A minibinder against a Pseudomonas antitoxin

The starting design is a 90-residue minibinder that lays two helices against a Pseudomonas antitoxin, or possibly one domain of it.

Target: MNSPLFSSVVAYAQQCERQLAEILHLRPNLDRKQVSAWVDEQSHARADSDPLQLLRLINAKVRSGKRLPWE

Starting design: QALAEAVAREMIQAFREVRDEFDRLGENLDPESETKMRWMIRGFKKLLPQLIAQVPEEHRPELRSLARALQRRLEARFRRIRRRRRRRRR

Computed backbone of the complex, before any changes:
């Protein structure tokens, strides 16, 4: 661990991965590529949106039994 | 003033260390590792305004230039990864 800044970058990606893993655990029939593609598309379309916020949004919808935005 | 220069030097070094760590990831990425790397790049981009704001204004252009150079470096790597994937054999 030679770089505190890089560690923060890694931690961000790990948070994204944890969100995706929880989403897929709760709804195993979801396509990982579909979730990732939606996140990428939305993060380009909305300047202030980022992948972690979008993954948390999807996780919340899954936990509450709501429809996902692409459904 | 001496503190301002030290803060700028520390941030420049931190950006270079991030570049070096991204370089260590290499070009032989499976699709899942590629996705993680894309999220790492987005995480870095999300942090950039906060990081640059910590540095005195006189040093911000240099940091922005380093950030742009890193972005170009990573984009070139993704192009190379895609070319290798297209050329793969059985």
């Amino acid at each position: 661990m030679n770089s505190p800044l890089f560690s923060s970058v890694v931690a961000y990606a790990q948070q994204c991965e944890r969100q995706l893993a929880e989403i897929l655990h709760l709804r195993p029939n979801l396509d990982r590529k579909q979730v990732s593609a939606w996140v990428d598309e939305q993060s380009h379309a909305r300047a202030d949106s980022d992948p972690l916020q979008l993954l948390r949004l999807i996780n919340a919808k899954v936990r509450s039994g709501k429809r996902l935005p692409w459904e | 003033q001496a503190l301002a220069e030290a803060v700028a030097r520390e941030m420049i070094q931190a950006f270079r260390e991030v570049r070096d760590e991204f370089d260590r990831l290499g070009e032989n990425l499976d699709p899942e590792s590629e996705t993680k790397m894309r999220w790492m790049i987005r995480g870095f981009k999300k942090l950039l305004p906060q990081l640059i704001a910590q540095v005195p204004e006189e040093h911000r252009p240099e940091l922005r230039s380093l950030a742009r150079a890193l972005q170009r470096r990573l984009e070139a790597r993704f192009r190379r990864i895609r070319r290798r994937r297209r050329r793969r054999r059985r």

The binder's first helix covers the target's N-terminal end, around Ser3, Leu5 and Phe6. Its second sets Trp39 and Met40 against a largely hydrophobic helical surface, while its Arg38 and Lys46 pair with target Asp40 and Asp50. All structures and outcomes here are computed, so real binding may differ. Each mutant is built on, and compared with, the best design so far, which we call the reference.

1. V18Y replaces binder Val18, which rests on target Leu5 and Phe6. The mutant is probably a much weaker binder than the reference. The tyrosine keeps Phe6 but trades Leu5 for Val9, and binder Phe22 comes off Phe6. The ring may be too large for this spot.

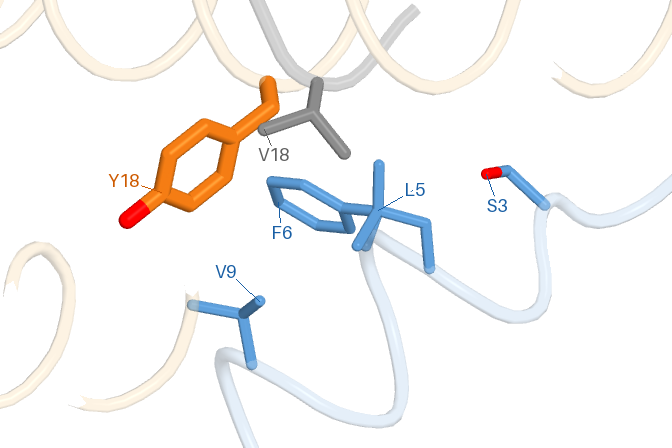
V18Y near target Ser3, Leu5, Phe6 and Val9, with the old side chain gray, the new one orange and target residues blue. Only one of the repeated predictions is pictured each time, with dashes for its possible hydrogen bonds; the discussion ignores those that don't recur across predictions.

2. E21Y changes binder Glu21, which lies against target Phe6. Predicted affinity drops sharply. The tyrosine still meets Phe6, but binder Phe22 no longer does, so the added ring may simply compete with its neighbor.

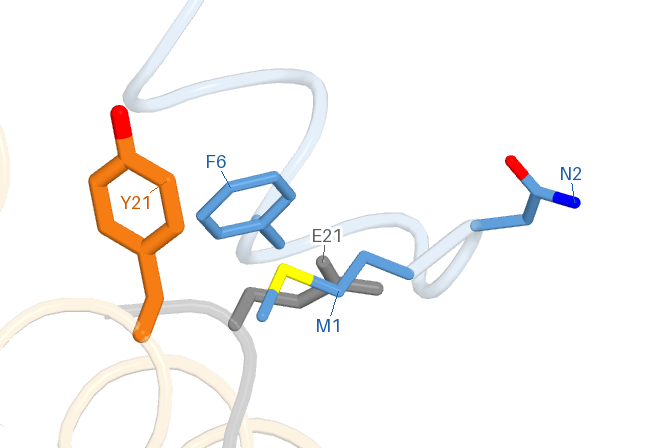
E21Y beside target Met1, Asn2 and Phe6.

3. M40W alters binder Met40, which spans target Phe6, Val9, Val10 and Ala13. Modelled binding shifts strongly for the worse. The binder moves, the tryptophan retains only Val9 and Ala13, and binder Glu21 and Phe22 leave Phe6. A rigid indole probably cannot follow this surface as flexible methionine does.

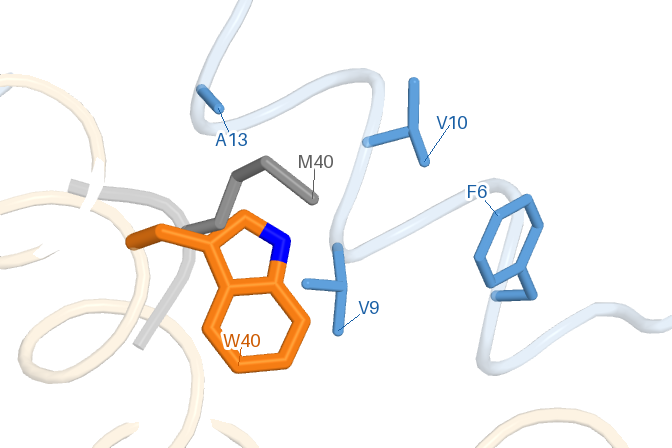
M40W among target Phe6, Val9, Val10 and Ala13.

4. E17Y and K46P replace binder Glu17, which touches target Ser3, and binder Lys46, salt-bridged to target Asp50. This mutant is expected to engage the target far less strongly, and no reliable pose emerges. Proline removes the charge and could disrupt the second helix, though the tyrosine may share the blame.

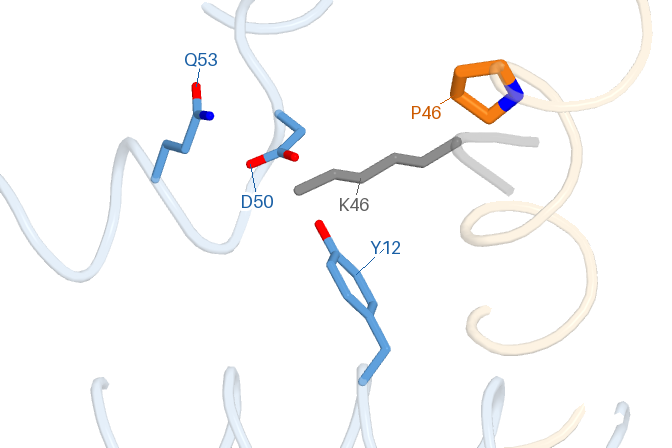
K46P laid onto the earlier pose, near target Tyr12, Asp50 and Gln53.

5. F15M swaps binder Phe15, in contact with target Leu5, for methionine. It badly hurts predicted binding, and the model cannot place the binder with confidence. So small a contact hardly explains this; perhaps the ring also supports the binder's own fold.

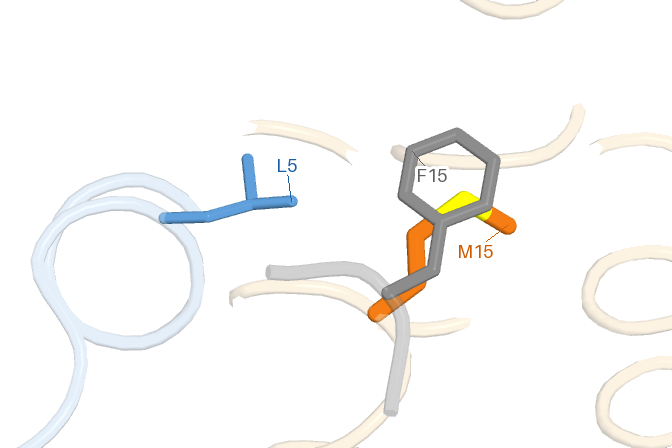
F15M laid onto the earlier pose, beside target Leu5.

6. E21W and K46D change binder Glu21, on target Phe6, and binder Lys46, the partner of target Asp50. Much of the computed affinity is lost, along with any dependable pose. Aspartate would face a like charge, and tryptophan repeats the aromatic bulk tried at 21, so either could be responsible.

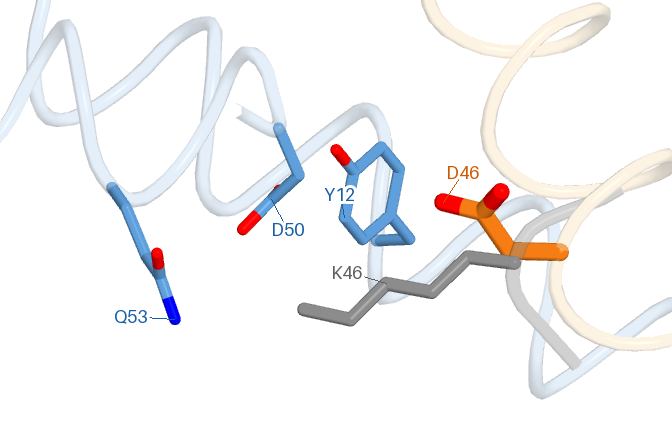
K46D with target Tyr12, Asp50 and Gln53.

7. E17I puts isoleucine in place of binder Glu17, next to target Ser3. The mutant probably binds far more weakly. Isoleucine only grazes Ser3, and binder Trp39 loses target Ala13 and Glu17. A branched hydrocarbon may be a poor match for the polar N-terminal loop.

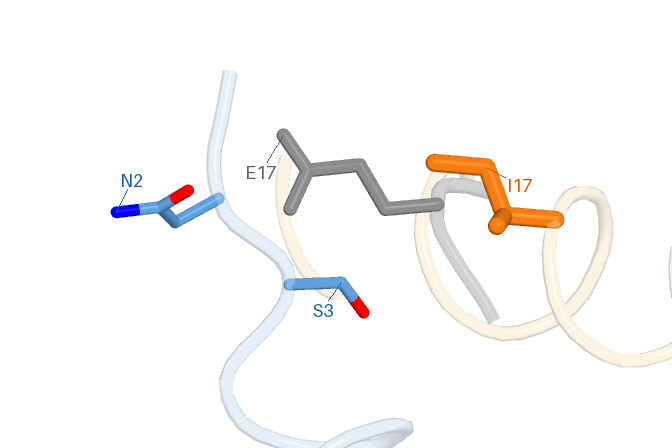
E17I beside target Asn2 and Ser3.

8. A14W and L51M replace binder Ala14 and Leu51, both resting on target Leu5. Expected affinity falls steeply. Methionine keeps Leu5, while tryptophan reaches target Phe6 and Val9 instead. Bulk at 14 is the likelier problem, but the pair does not isolate it.

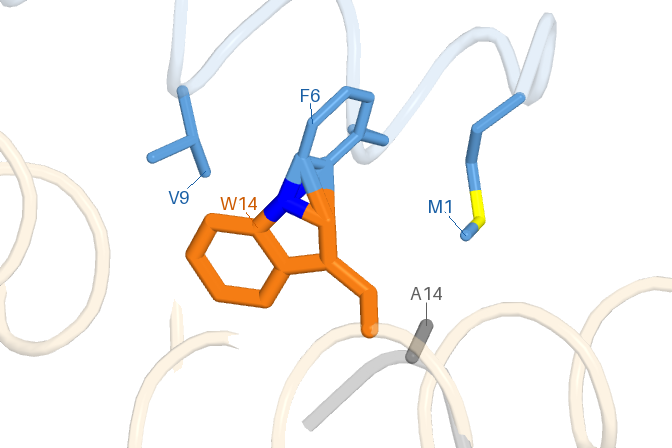
A14W near target Met1, Phe6 and Val9, with the old binder laid onto the new pose.

9. E17Q turns binder Glu17, against target Ser3, into its amide. Predicted binding improves, and this mutant becomes the reference. Glutamine only brushes Ser3, and binder Arg42 loses its hydrogen bond to target Ser43, so the contacts do not explain the gain. Shedding the charge while staying polar may suit the loop.

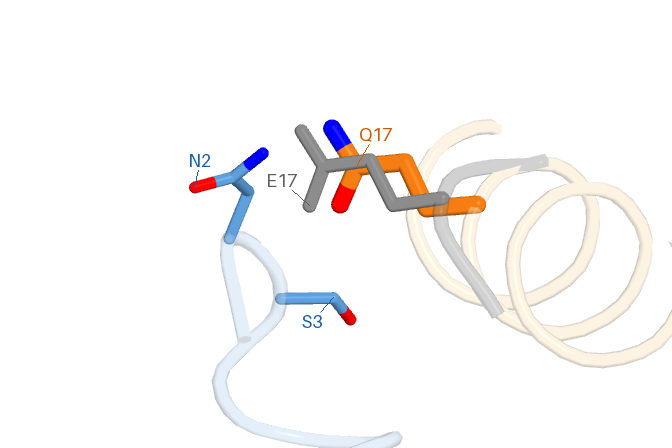
E17Q beside target Asn2 and Ser3.

10. L47F enlarges binder Leu47, which lightly touches target Leu5, Ser8 and Val9. The mutant is modelled to bind much less strongly than the new reference. The ring settles on target Ser8, Val9 and Tyr12, but the pose shifts, taking binder Val18 off Leu5 and binder Glu21 and Phe22 off Phe6. Closer local packing seems to cost fit elsewhere.

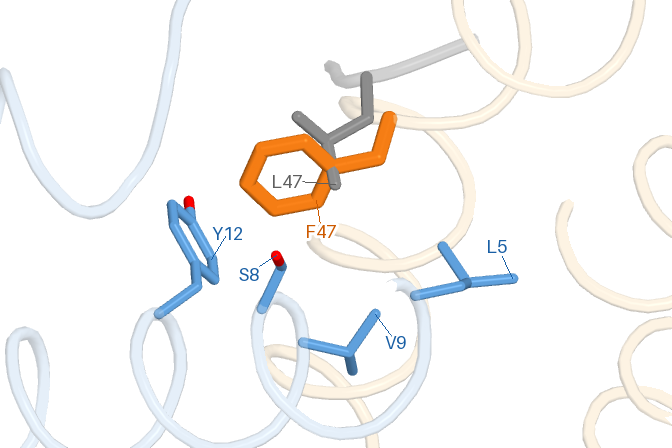
L47F among target Leu5, Ser8, Val9 and Tyr12.

11. A14M and L51K change binder Ala14, now just skimming target Ser3 and Leu5, and binder Leu51, still on Leu5. Together they do heavy damage to computed binding. Methionine meets target Leu5 and Phe6, lysine finds no stable partner, and binder Phe15 and Val18 lose Leu5. Crowding at 14 and charge beside a hydrophobic patch are both plausible causes.

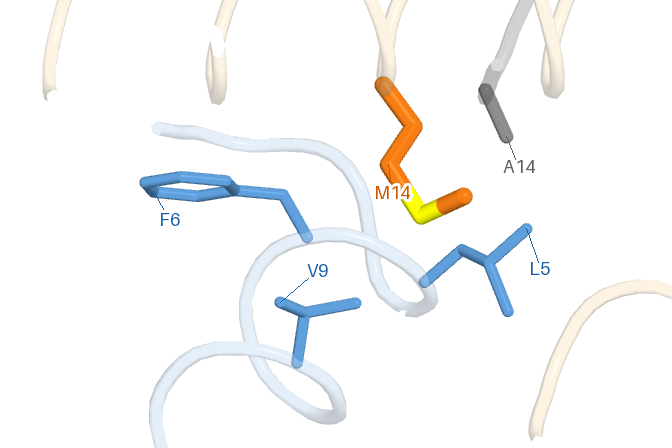
A14M near target Leu5, Phe6 and Val9, with the old binder laid onto the new pose.

12. E32T and K36M replace binder Glu32, salt-bridged to target Arg32, and binder Lys36, which lies on target Ala13 and Glu17. The predicted loss of affinity is large. Methionine preserves the lysine's packing, but threonine gives up the bridge and scarcely reaches target Glu17. Both mutations remove a charge near an opposite one, which may account for the loss.

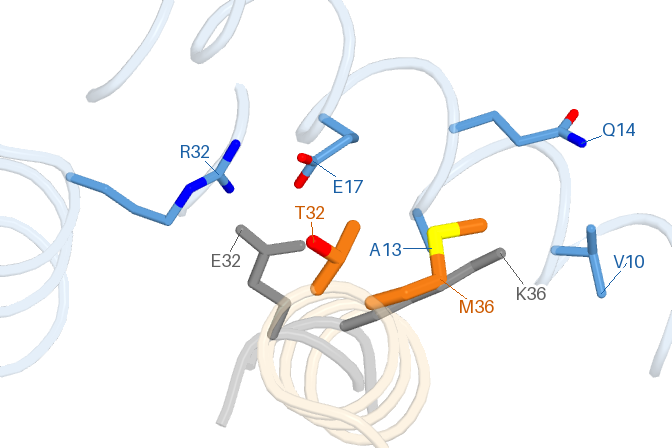
E32T and K36M with target Ala13, Glu17 and Arg32.

13. V18P and E21A alter binder Val18, on target Leu5 and Phe6, and binder Glu21, also on Phe6. The mutant is probably a far weaker binder, and its placement is uncertain. Proline could kink the first helix, while alanine shortens the reach toward Phe6; the effects cannot be separated.

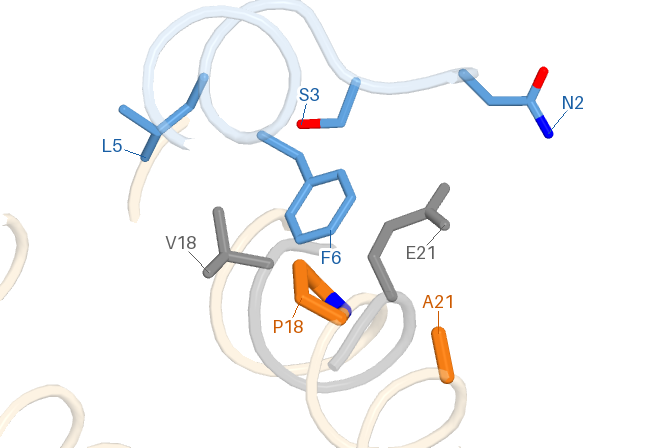
V18P and E21A laid onto the earlier pose, near target Ser3, Leu5 and Phe6.

14. W39F trims binder Trp39, which contacts target Ala13, Cys16, Glu17, Pro51 and Leu55 and hydrogen-bonds to target Asp40. Modelled affinity goes down markedly. Phenylalanine keeps most of the packing and adds target Leu20, but loses Pro51 and the hydrogen bond. The pocket seems to prefer the larger indole, possibly also for its NH.

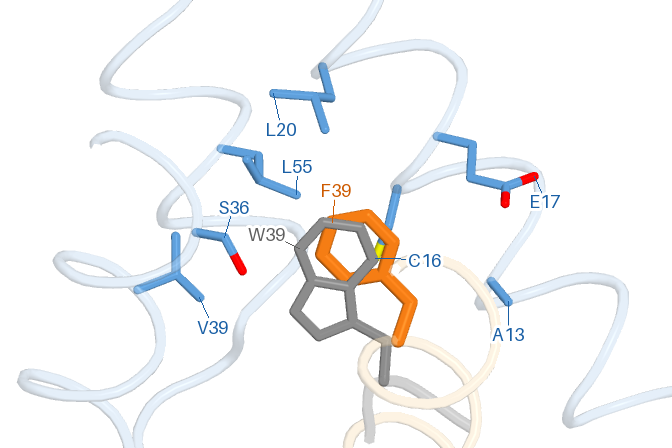
W39F among target Ala13, Cys16, Glu17, Leu20 and Leu55.

15. G43L adds a side chain at binder Gly43, which just approaches target Tyr12. Predicted binding suffers greatly, with no trustworthy pose. The helices probably pass too closely here to admit leucine.

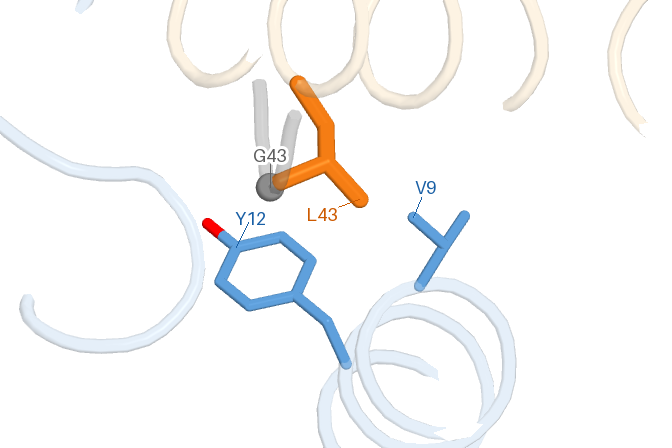
G43L with target Val9 and Tyr12.

16. D30T and R38K change binder Asp30, a loop residue without a regular target partner, and binder Arg38, by now only grazing target Asp40. The mutant is expected to bind more strongly and becomes the reference. Thr30 stays clear of the target, while Lys38 forms a salt bridge with Asp40. Binder Glu10 and Gln13 pick up target Leu5 and Ser3, respectively, as binder Phe15 and Val18 release Leu5 and Phe22 releases Phe6. The bridge is an appealing explanation, but neither mutation is tested alone.

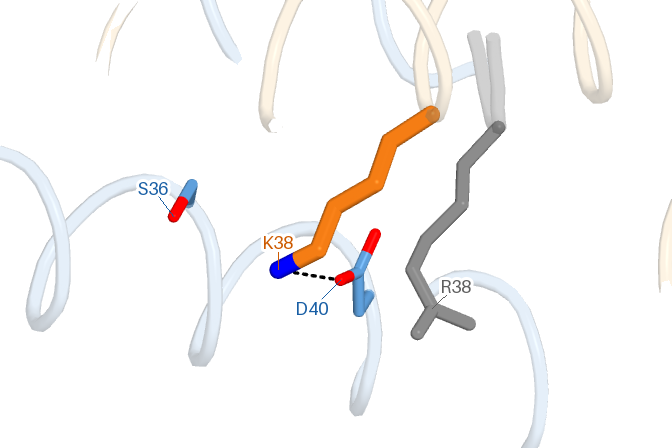
R38K beside target Ser36 and Asp40.

17. E5R and V18T replace binder Glu5, which has no consistent target contact, and binder Val18, on target Phe6. Computed binding is much worse. Arginine makes no lasting contact either, threonine only skims target Ser3, Leu5 and Phe6, and binder Glu10 and Gln13 lose their new partners. A hydroxyl may suit Phe6 less than a methyl does, though the charge reversal could also matter.

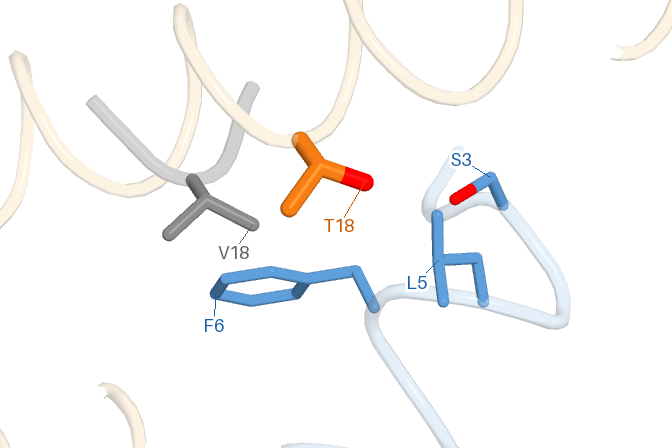
V18T near target Ser3, Leu5 and Phe6, with the old binder laid onto the new pose.

18. M40K and G43M change binder Met40, now resting on target Val9, and binder Gly43, close to target Val9 and Tyr12. Predicted affinity falls a long way, and the model settles on no clear pose. Lysine would bring charge onto a hydrophobic surface and methionine would crowd a narrow gap; either might suffice.

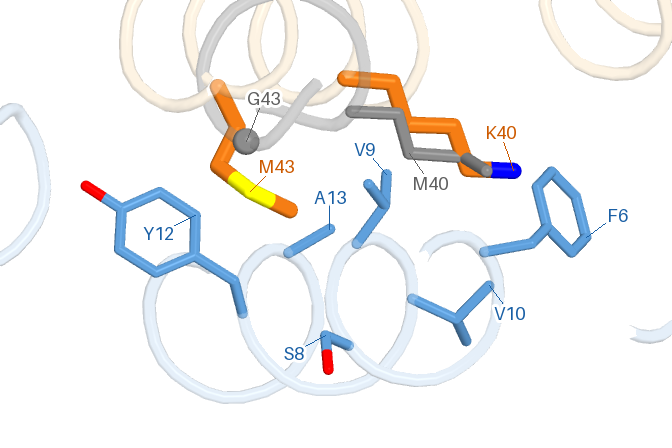
M40K and G43M with target Phe6, Val9, Val10, Tyr12 and Ala13.

The best design is mutant 16, carrying E17Q, D30T and R38K. It is predicted to bind far better than the start, with a confidently modelled interface.

Final design: QALAEAVAREMIQAFRQVRDEFDRLGENLTPESETKMKWMIRGFKKLLPQLIAQVPEEHRPELRSLARALQRRLEARFRRIRRRRRRRRR

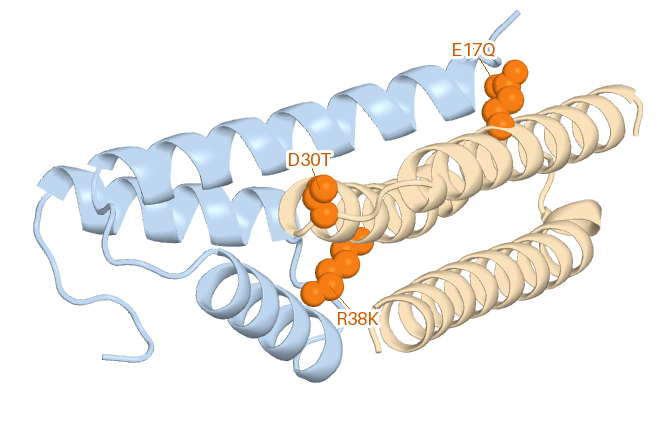
The final complex, with the target pale blue, the binder pale orange and the side chains that differ from the start as orange spheres.

For this target, the predictions favor a hydrophobic center with polar edges. Binder position 39 wants tryptophan, in the pocket lined by target Ala13, Cys16, Val39, Pro51 and Leu55. Binder Met40, Phe44 and Leu47 cover target Val9, with flexible methionine preferred at 40, leucine at 47 and glycine nearby at 43. Compact, nonpolar Ala14 and Val18 of the binder suit the patch at target Leu5 and Phe6, although the evidence at 14 comes from paired mutations. Binder Phe15 is worth keeping despite losing its target contact.

At the edges, the predictions favor glutamine at binder 17, which in the final model hydrogen-bonds to target Met1 and Ser3, while binder Glu10 bonds to the backbone of target Leu5. Positive side chains at binder 38 and 46 complement target Asp40 and Asp50, and binder Glu32 and Thr35 meet target Arg32, though none of these is tested in isolation. The clearest thing to avoid is added aromatic bulk at binder 18, 21, 40 or 47. Helix prolines, charges on the hydrophobic patches and removal of the complementary charges also appear only in mutants predicted to bind far worse.